Single-residue swaps in a nanobody designed against a group II intron maturase-specific domain

The target is a group II intron maturase-specific domain-containing protein from Bacteroidaceae.

Target sequence: MHKSSREAFTGFQPRISMKATTKIRATMRSWNLKSKSHTPLDCIAQMVNHILRGWINYYGKYGGKSFQKLLGYFDLLLARWAKVKYKTFRRKPMYVILKWLGNIADRNAVFYHWQIGLKPAKGTIKL

Starting nanobody, numbered sequentially along the chain: EVQLVESGGGLVQAGDSLRLSCTASGRTANIFAEAWFRQAPGKEREFVSVIILGGVDIDYADSVRGRFSISADSAKNTVYLQMNSLKPEDTAVYYCAVGDPQDYRRARLESGMDHWGQGTQVTVSS

This is the structural model for those sequences.
């Protein structure tokens, strides 16, 4: 989906505006995932998937990298949720948790963006 | 609502190797721990091995440490128990179990497990 009527300069791909990016990040933060550490991951997905789908349908066309970074930001919020939920992650670097989320996405892609292939880092978890 | 199916059990000779598989289906996104337990005739079911958070931590009962190895293949929803240097004392029904105890220490306990497979028989003859 093309967004801008002011196609500027050197970039030829459509881009999401800074204003829209800020609003989307604020909406994601408003879900307050850290306070939901007792909520199962698939239930969290049920709560937000329609919103994720709406954003992807509106902004996701033609592989806009700024929008893909927003979905990566959401995966970071999930990683922070996991860090609160599981003591095992307490002193682990964030990439360990993101690899774990990628393994879940391979096992059962409960979030819409995972279902269309936009997954966290993947691979064998070390240490 | 997680369903677990074990496979790979059988009759082997002492010193042989055997690999057990456990395939999960259903609500698999919430699994913290994937474990193997075993129950020998006339004995209580005992902990064998656990893989936590897809491999972040791994633990073994002392009786199998160095001989058994647990691993996971996330794409196949499958956990494996590789059993090497088998002894007659390893004869048991082996159970796959999963849970979300949220505490590493409870992942070694039956009470930390929410779903169990039906078991697969392993018999080691001398």
């Amino acid at each position: 989906m093309h967004k801008s009527s002011r196609e500027a300069f050197t970039g030829f791909q459509p881009r999401i505006s800074m204003k829209a990016t800020t609003k989307i990040r604020a909406t994601m933060r408003s879900w307050n995932l850290k306070s939901k550490s007792h909520t199962p991951l698939d239930c969290i997905a049920q709560m937000v998937n329609h919103i994720l789908r709406g954003w992807i349908n509106y902004y996701g066309k033609y592989g806009g990298k700024s929008f893909q970074k927003l979905l990566g930001y959401f995966d970071l919020l999930l990683a922070r949720w996991a860090k609160v939920k599981y003591k095992t992650f307490r002193r682990k670097p964030m990439y360990v948790i993101l690899k774990w989320l990628g393994n879940i996405a391979d096992r059962n892609a409960v979030f819409y963006h995972w279902q269309i292939g936009l997954k966290p880092a993947k691979g064998t978890i070390k240490l | 609502e997680v369903q677990l199916v074990e496979s790979g059990g059988g009759l082997v000779q002492a010193g042989d190797s055997l690999r057990l598989s456990c395939t999960a289906s259903g609500r698999t996104a919430n699994i913290f721990a994937e474990a193997w337990f075993r129950q020998a005739p006339g004995k209580e079911r005992e902990f064998v091995s656990v893989i936590i958070l897809g491999g972040v931590d791994i633990d073994y009962a002392d009786s199998v440490r160095g001989r058994f190895s647990i691993s996971a293949d996330s794409a196949k929803n499958t956990v494996y128990l590789q059993m090497n240097s088998l002894k007659p004392e390893d004869t048991a029904v082996y159970y796959c179990a999963v849970g979300d105890p949220q505490d590493y220490r409870r992942a070694r306990l039956e009470s930390g497990m929410d779903h169990w497979g039906q078991g697969t028989q392993v018999t080691v003859s001398s």

All structures and binding changes are computational predictions, and none is confirmed by measurement.

In a word, the predicted binding of the G112D mutant is worse. Neither glycine nor aspartate at this CDR3 position holds a lasting contact with the target, yet binder T28 and E34 lose target R107, and binder A29 loses target V110. The effect is presumably indirect, perhaps through loop shape.

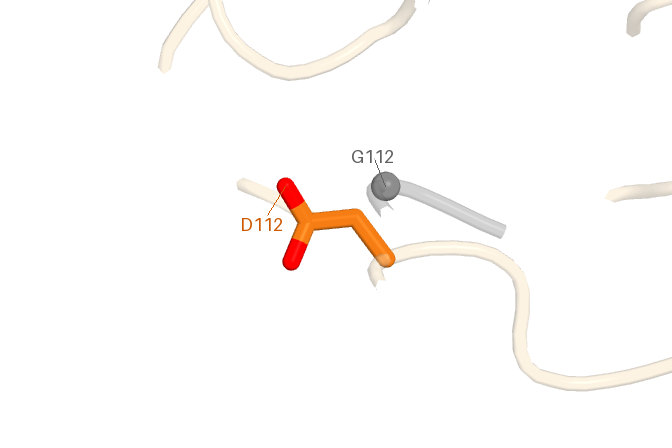
G112D, with no target residue close enough to draw; close-ups show the old side chain in gray, the new one in orange and target residues in blue. Only one of the repeated predictions is pictured each time, with dashes for its possible hydrogen bonds; the description keeps to bonds found in a majority of the models.

The A29L swap in CDR1 lowers predicted affinity. Alanine rests against target V110, while leucine also reaches D42 and N108. However, binder N30 loses its hydrogen bond to the target D42 backbone, and binder T28 and E34 lose target R107. The larger side chain may displace its neighbors.

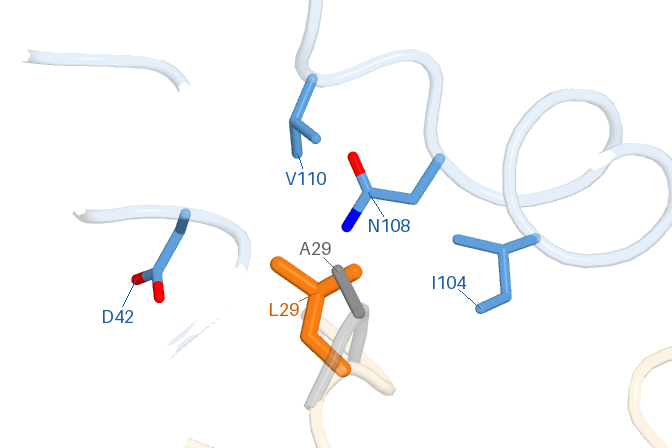
A29L with target D42, I104, N108 and V110.

With I31W, predicted binding deteriorates sharply relative to the baseline, still the starting design. This CDR1 isoleucine only grazes target R107, and the mutant cannot be placed reliably on the target. An indole ring may be too bulky here, although no contacts are available to show it.

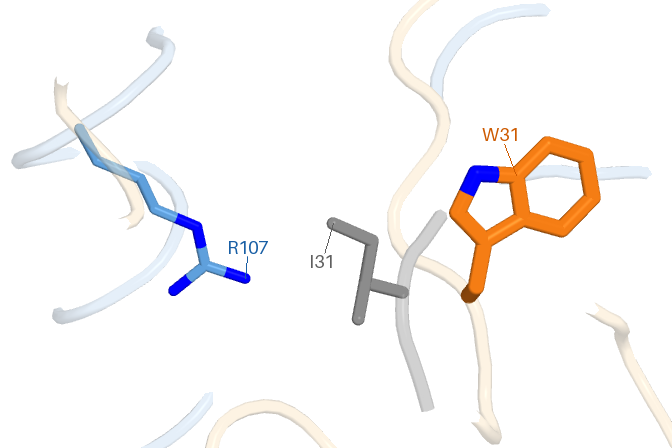
I31W with target R107.

For T28Y, also in CDR1, the predicted verdict is worse. Threonine lies against target R107 and bonds to it through the backbone, whereas tyrosine keeps only the packing. Binder N30 gains contact with target L41 but loses its hydrogen bonds to D42, and binder A29 leaves target V110. The ring appears to disturb the loop's polar contacts.

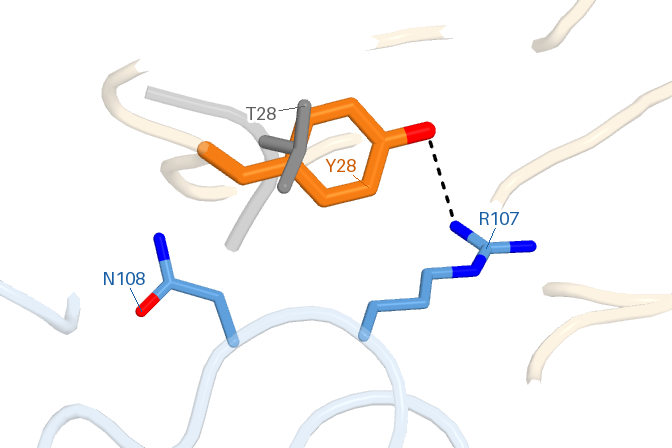
T28Y with target R107 and N108.

The D57Y swap in CDR2 greatly lowers predicted affinity. Aspartate has only marginal contact with target T88, and the tyrosine mutant yields no dependable model of the complex. So small a contact does not explain the loss.

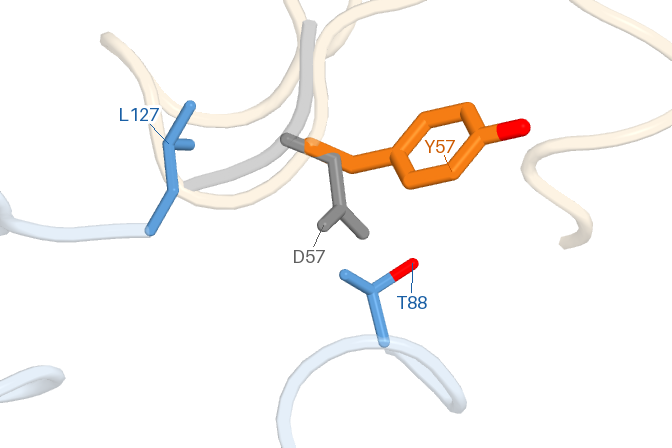
D57Y with target T88 and L127.

With I58T in CDR2, predicted binding improves greatly, and this mutant becomes the baseline. Isoleucine has no stable target contact, and threonine merely brushes target L127. Elsewhere, binder F32 adds target T88, F89 and W100 to its contact with Y86, while binder L53 leaves Y86 and T88 and binder T28 loses its backbone bond to target R107. The gain probably comes from seating F32 in this largely aromatic patch.

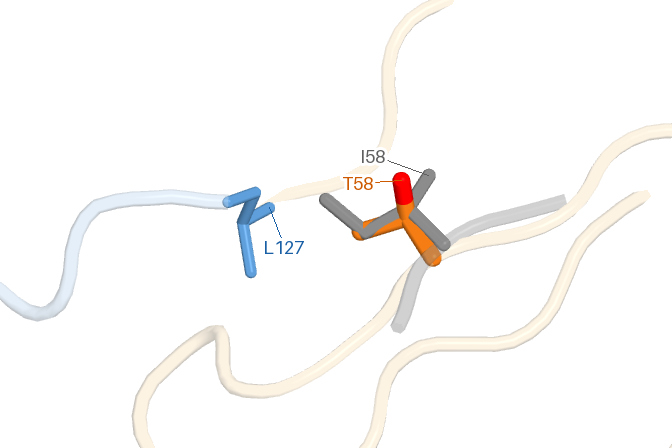
I58T with target L127.

The prediction for R27Q, made on the I58T baseline, is much worse. This CDR1 arginine forms a salt bridge with target D42, whereas neutral glutamine only skims D42 and N108. Losing the charge pair is the likely cause.

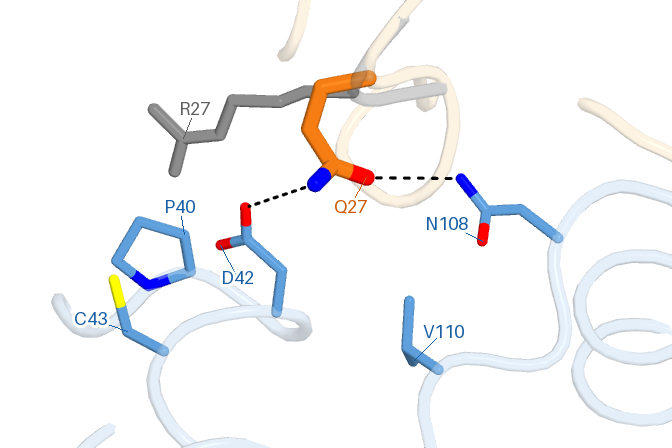
R27Q with target P40, D42, C43, N108 and V110.

The Q102Y swap in CDR3 lowers predicted affinity sharply. The glutamine's backbone hydrogen-bonds to that of target K87, and the mutant has no reliably modelled binding position. Tyrosine could in principle make the same bond, so its ring may simply fit poorly here.

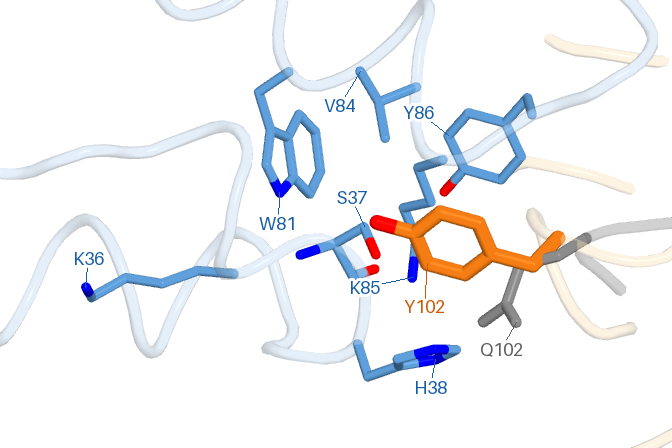
Q102Y laid onto the baseline pose, with target K36, S37, H38, W81, V84, K85 and Y86.

With F32N in CDR1, modelled binding deteriorates. Phenylalanine contacts target Y86, T88, F89 and W100, but asparagine retains only Y86. Binder T28 and I31 gain backbone bonds to target R107, although binder E34 loses its salt bridge there. A short polar side chain seems unable to fill the aromatic patch.

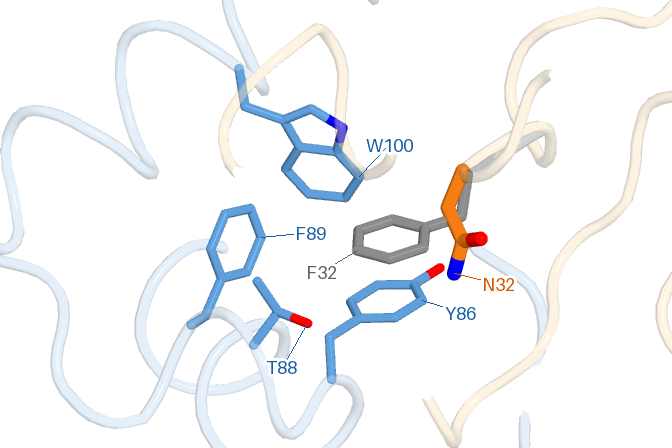
F32N with target Y86, T88, F89 and W100.

In short, N30K is predicted to be much worse. This CDR1 asparagine hydrogen-bonds to the backbone of target L41 and D42 and to the D42 side chain. Lysine makes only glancing contact with P40 and D42. Despite the nearby negative charge, the site appears to need the geometry of a short amide.

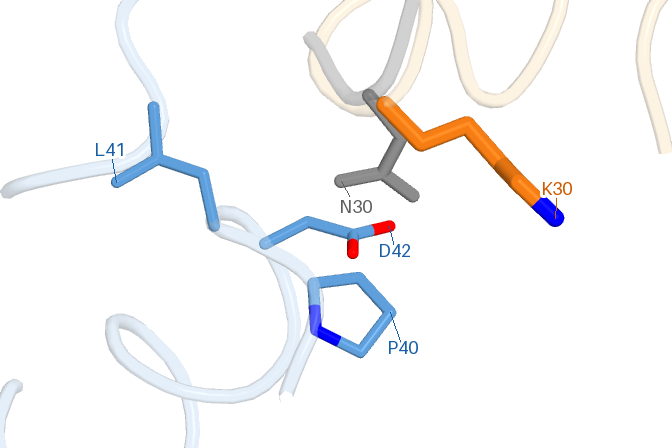
N30K with target P40, L41 and D42.

The A29V swap greatly lowers predicted affinity. In this baseline, alanine touches target N108 and V110, while valine meets D42, I104 and N108 and gives up V110. As with leucine, binder N30 loses its bond to the target D42 backbone, and binder F32 now also leaves target T88. Both mutants suggest that position 29 has little spare room.

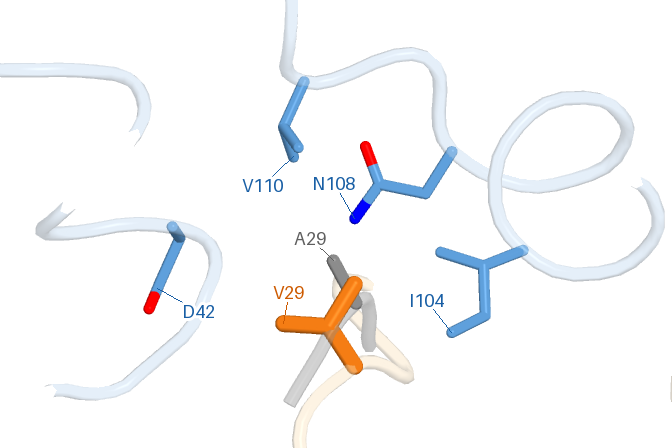
A29V with target D42, I104, N108 and V110.

With T28D, predicted binding deteriorates severely. Threonine sits against target R107, but no trustworthy complex emerges with aspartate, despite its potential to pair with arginine. Repulsion from target D42 is possible, though the uncharged tyrosine also fares poorly, so charge is unlikely to be this position's only constraint.

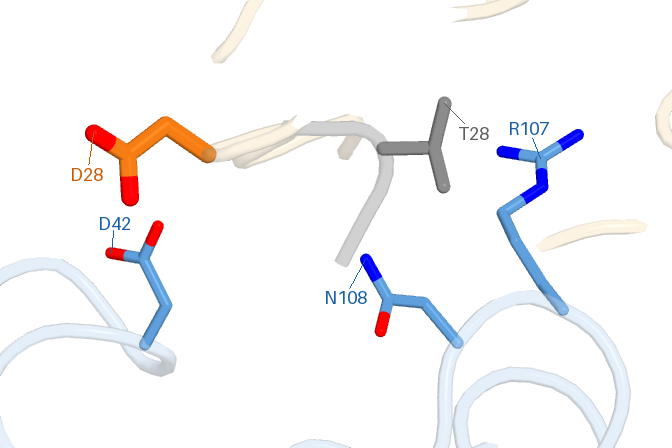
T28D laid onto the baseline pose, with target D42, R107 and N108.

For F32V, the computed result is worse. Like asparagine, valine keeps target Y86 but loses T88, F89 and W100, with the same rearrangement around target R107. Hydrophobic character alone therefore seems insufficient without the length to reach across the patch.

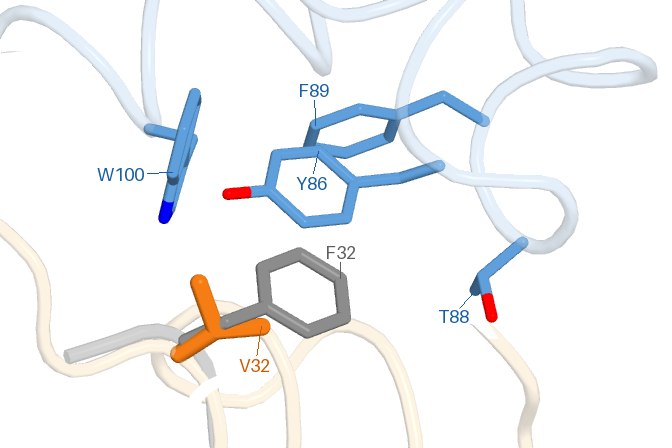
F32V with target Y86, T88, F89 and W100.

The L53A swap in CDR2 raises predicted affinity and joins I58T in the baseline. Leucine contacts target W100, N103, I104 and R107, whereas alanine nestles against F89 and W100. Binder T28 gains backbone hydrogen bonds to target R107 and N108, and binder A29 gains one to N108. These apparently outweigh losses that include the salt bridge from binder E34 to target R107. Removing bulk may let CDR1 settle closer to the target.

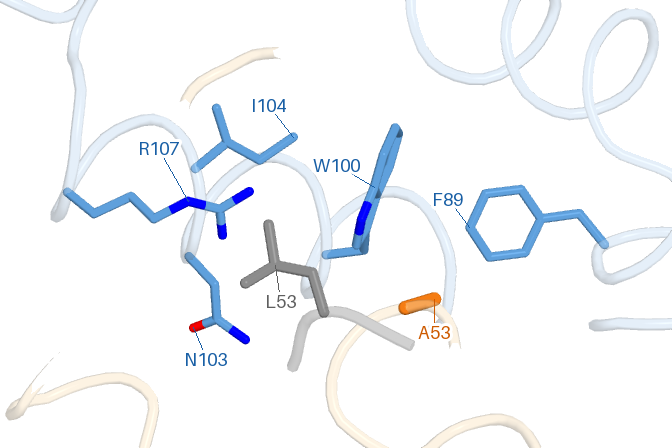
L53A with target F89, W100, N103, I104 and R107.

With F32W, predicted binding deteriorates relative to the I58T+L53A baseline. Tryptophan retains target Y86, T88, F89 and W100, but binder T28 and A29 lose their backbone bonds to target N108, and binder I52 loses target T88. The larger ring probably fills the patch at the expense of the surrounding fit.

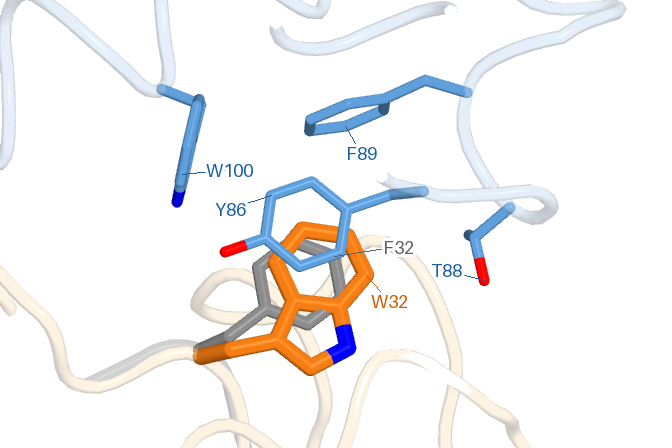
F32W with target Y86, T88, F89 and W100.

In a word, Y104W is predicted to be neutral. Neither aromatic side chain at this CDR3 position engages the target consistently, which fits the lack of a clear change. The baseline keeps tyrosine.

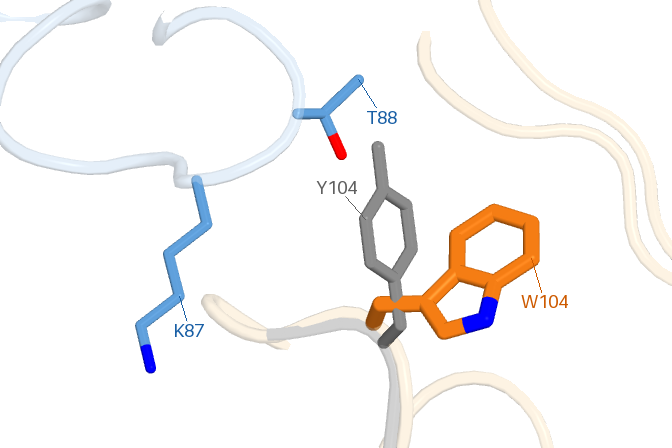
Y104W with target K87 and T88.

The D100W swap in the binder's CDR3 greatly lowers predicted affinity. Aspartate forms a salt bridge with target K85 and both hydrogen-bonds to and leans on target Y86, while tryptophan scarcely reaches Y86. Binder T28 and A29 also lose their backbone bonds to target N108, although T28 forms a different hydrogen bond there. The missing carboxylate probably accounts for much of the loss.

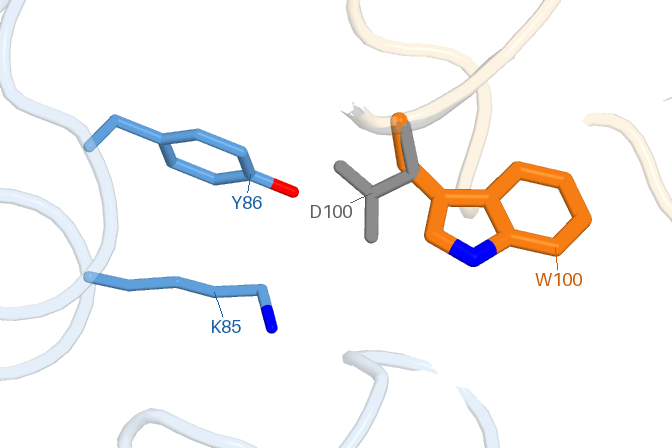
Binder D100W with target K85 and Y86.

With F32I, predicted binding remains essentially unchanged, and the baseline keeps phenylalanine. Isoleucine holds target Y86, F89 and W100 but not T88, which instead gains a hydrogen bond from binder D57. An aromatic ring thus seems dispensable if the side chain is hydrophobic and reaches far enough. The comparison with valine is imperfect, because that mutant lacks L53A.

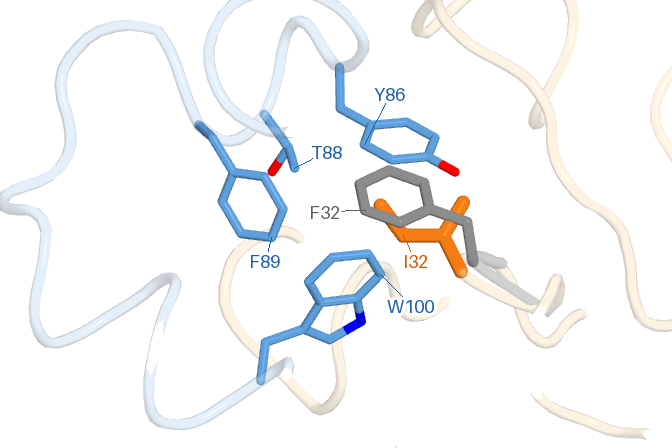
F32I with target Y86, T88, F89 and W100.

The best design overall is I58T+L53A, which has a confidently modelled interface and is predicted to bind far better than the starting nanobody.

Final sequence: EVQLVESGGGLVQAGDSLRLSCTASGRTANIFAEAWFRQAPGKEREFVSVIIAGGVDTDYADSVRGRFSISADSAKNTVYLQMNSLKPEDTAVYYCAVGDPQDYRRARLESGMDHWGQGTQVTVSS

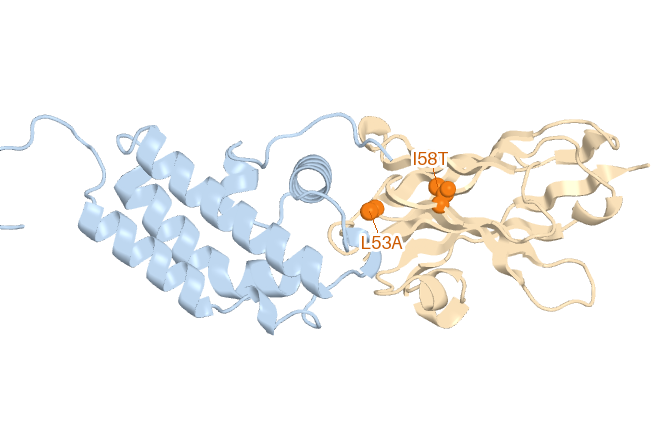
The final complex, with the target in pale blue, the binder in pale orange and the side chains that differ from the start as orange spheres.

The predictions favor a binder that fills the target's Y86, T88, F89 and W100 patch and keeps precise polar contacts on either side. Binder position 32 suits a hydrophobic side chain of intermediate size, phenylalanine or isoleucine, rather than asparagine, valine or tryptophan. In CDR2, alanine is favored over leucine at 53 and threonine over isoleucine at 58, apparently because they improve the fit of other residues.

Around target D42, the predictions favor the positive charge of binder R27 and the short amide of N30, with compact T28 and A29 allowing backbone bonds to target R107 and N108. In CDR3, they favor the carboxylate of binder D100 against target K85 and Y86, and Q102 along the target K87 backbone. Swaps to avoid include larger side chains at binder position 29, bulky aromatics at 28, 31, 57, 100 and 102, and aspartate at 28 or 112. Extra contact at the swapped residue is not predicted to help when it costs the neighboring hydrogen bonds.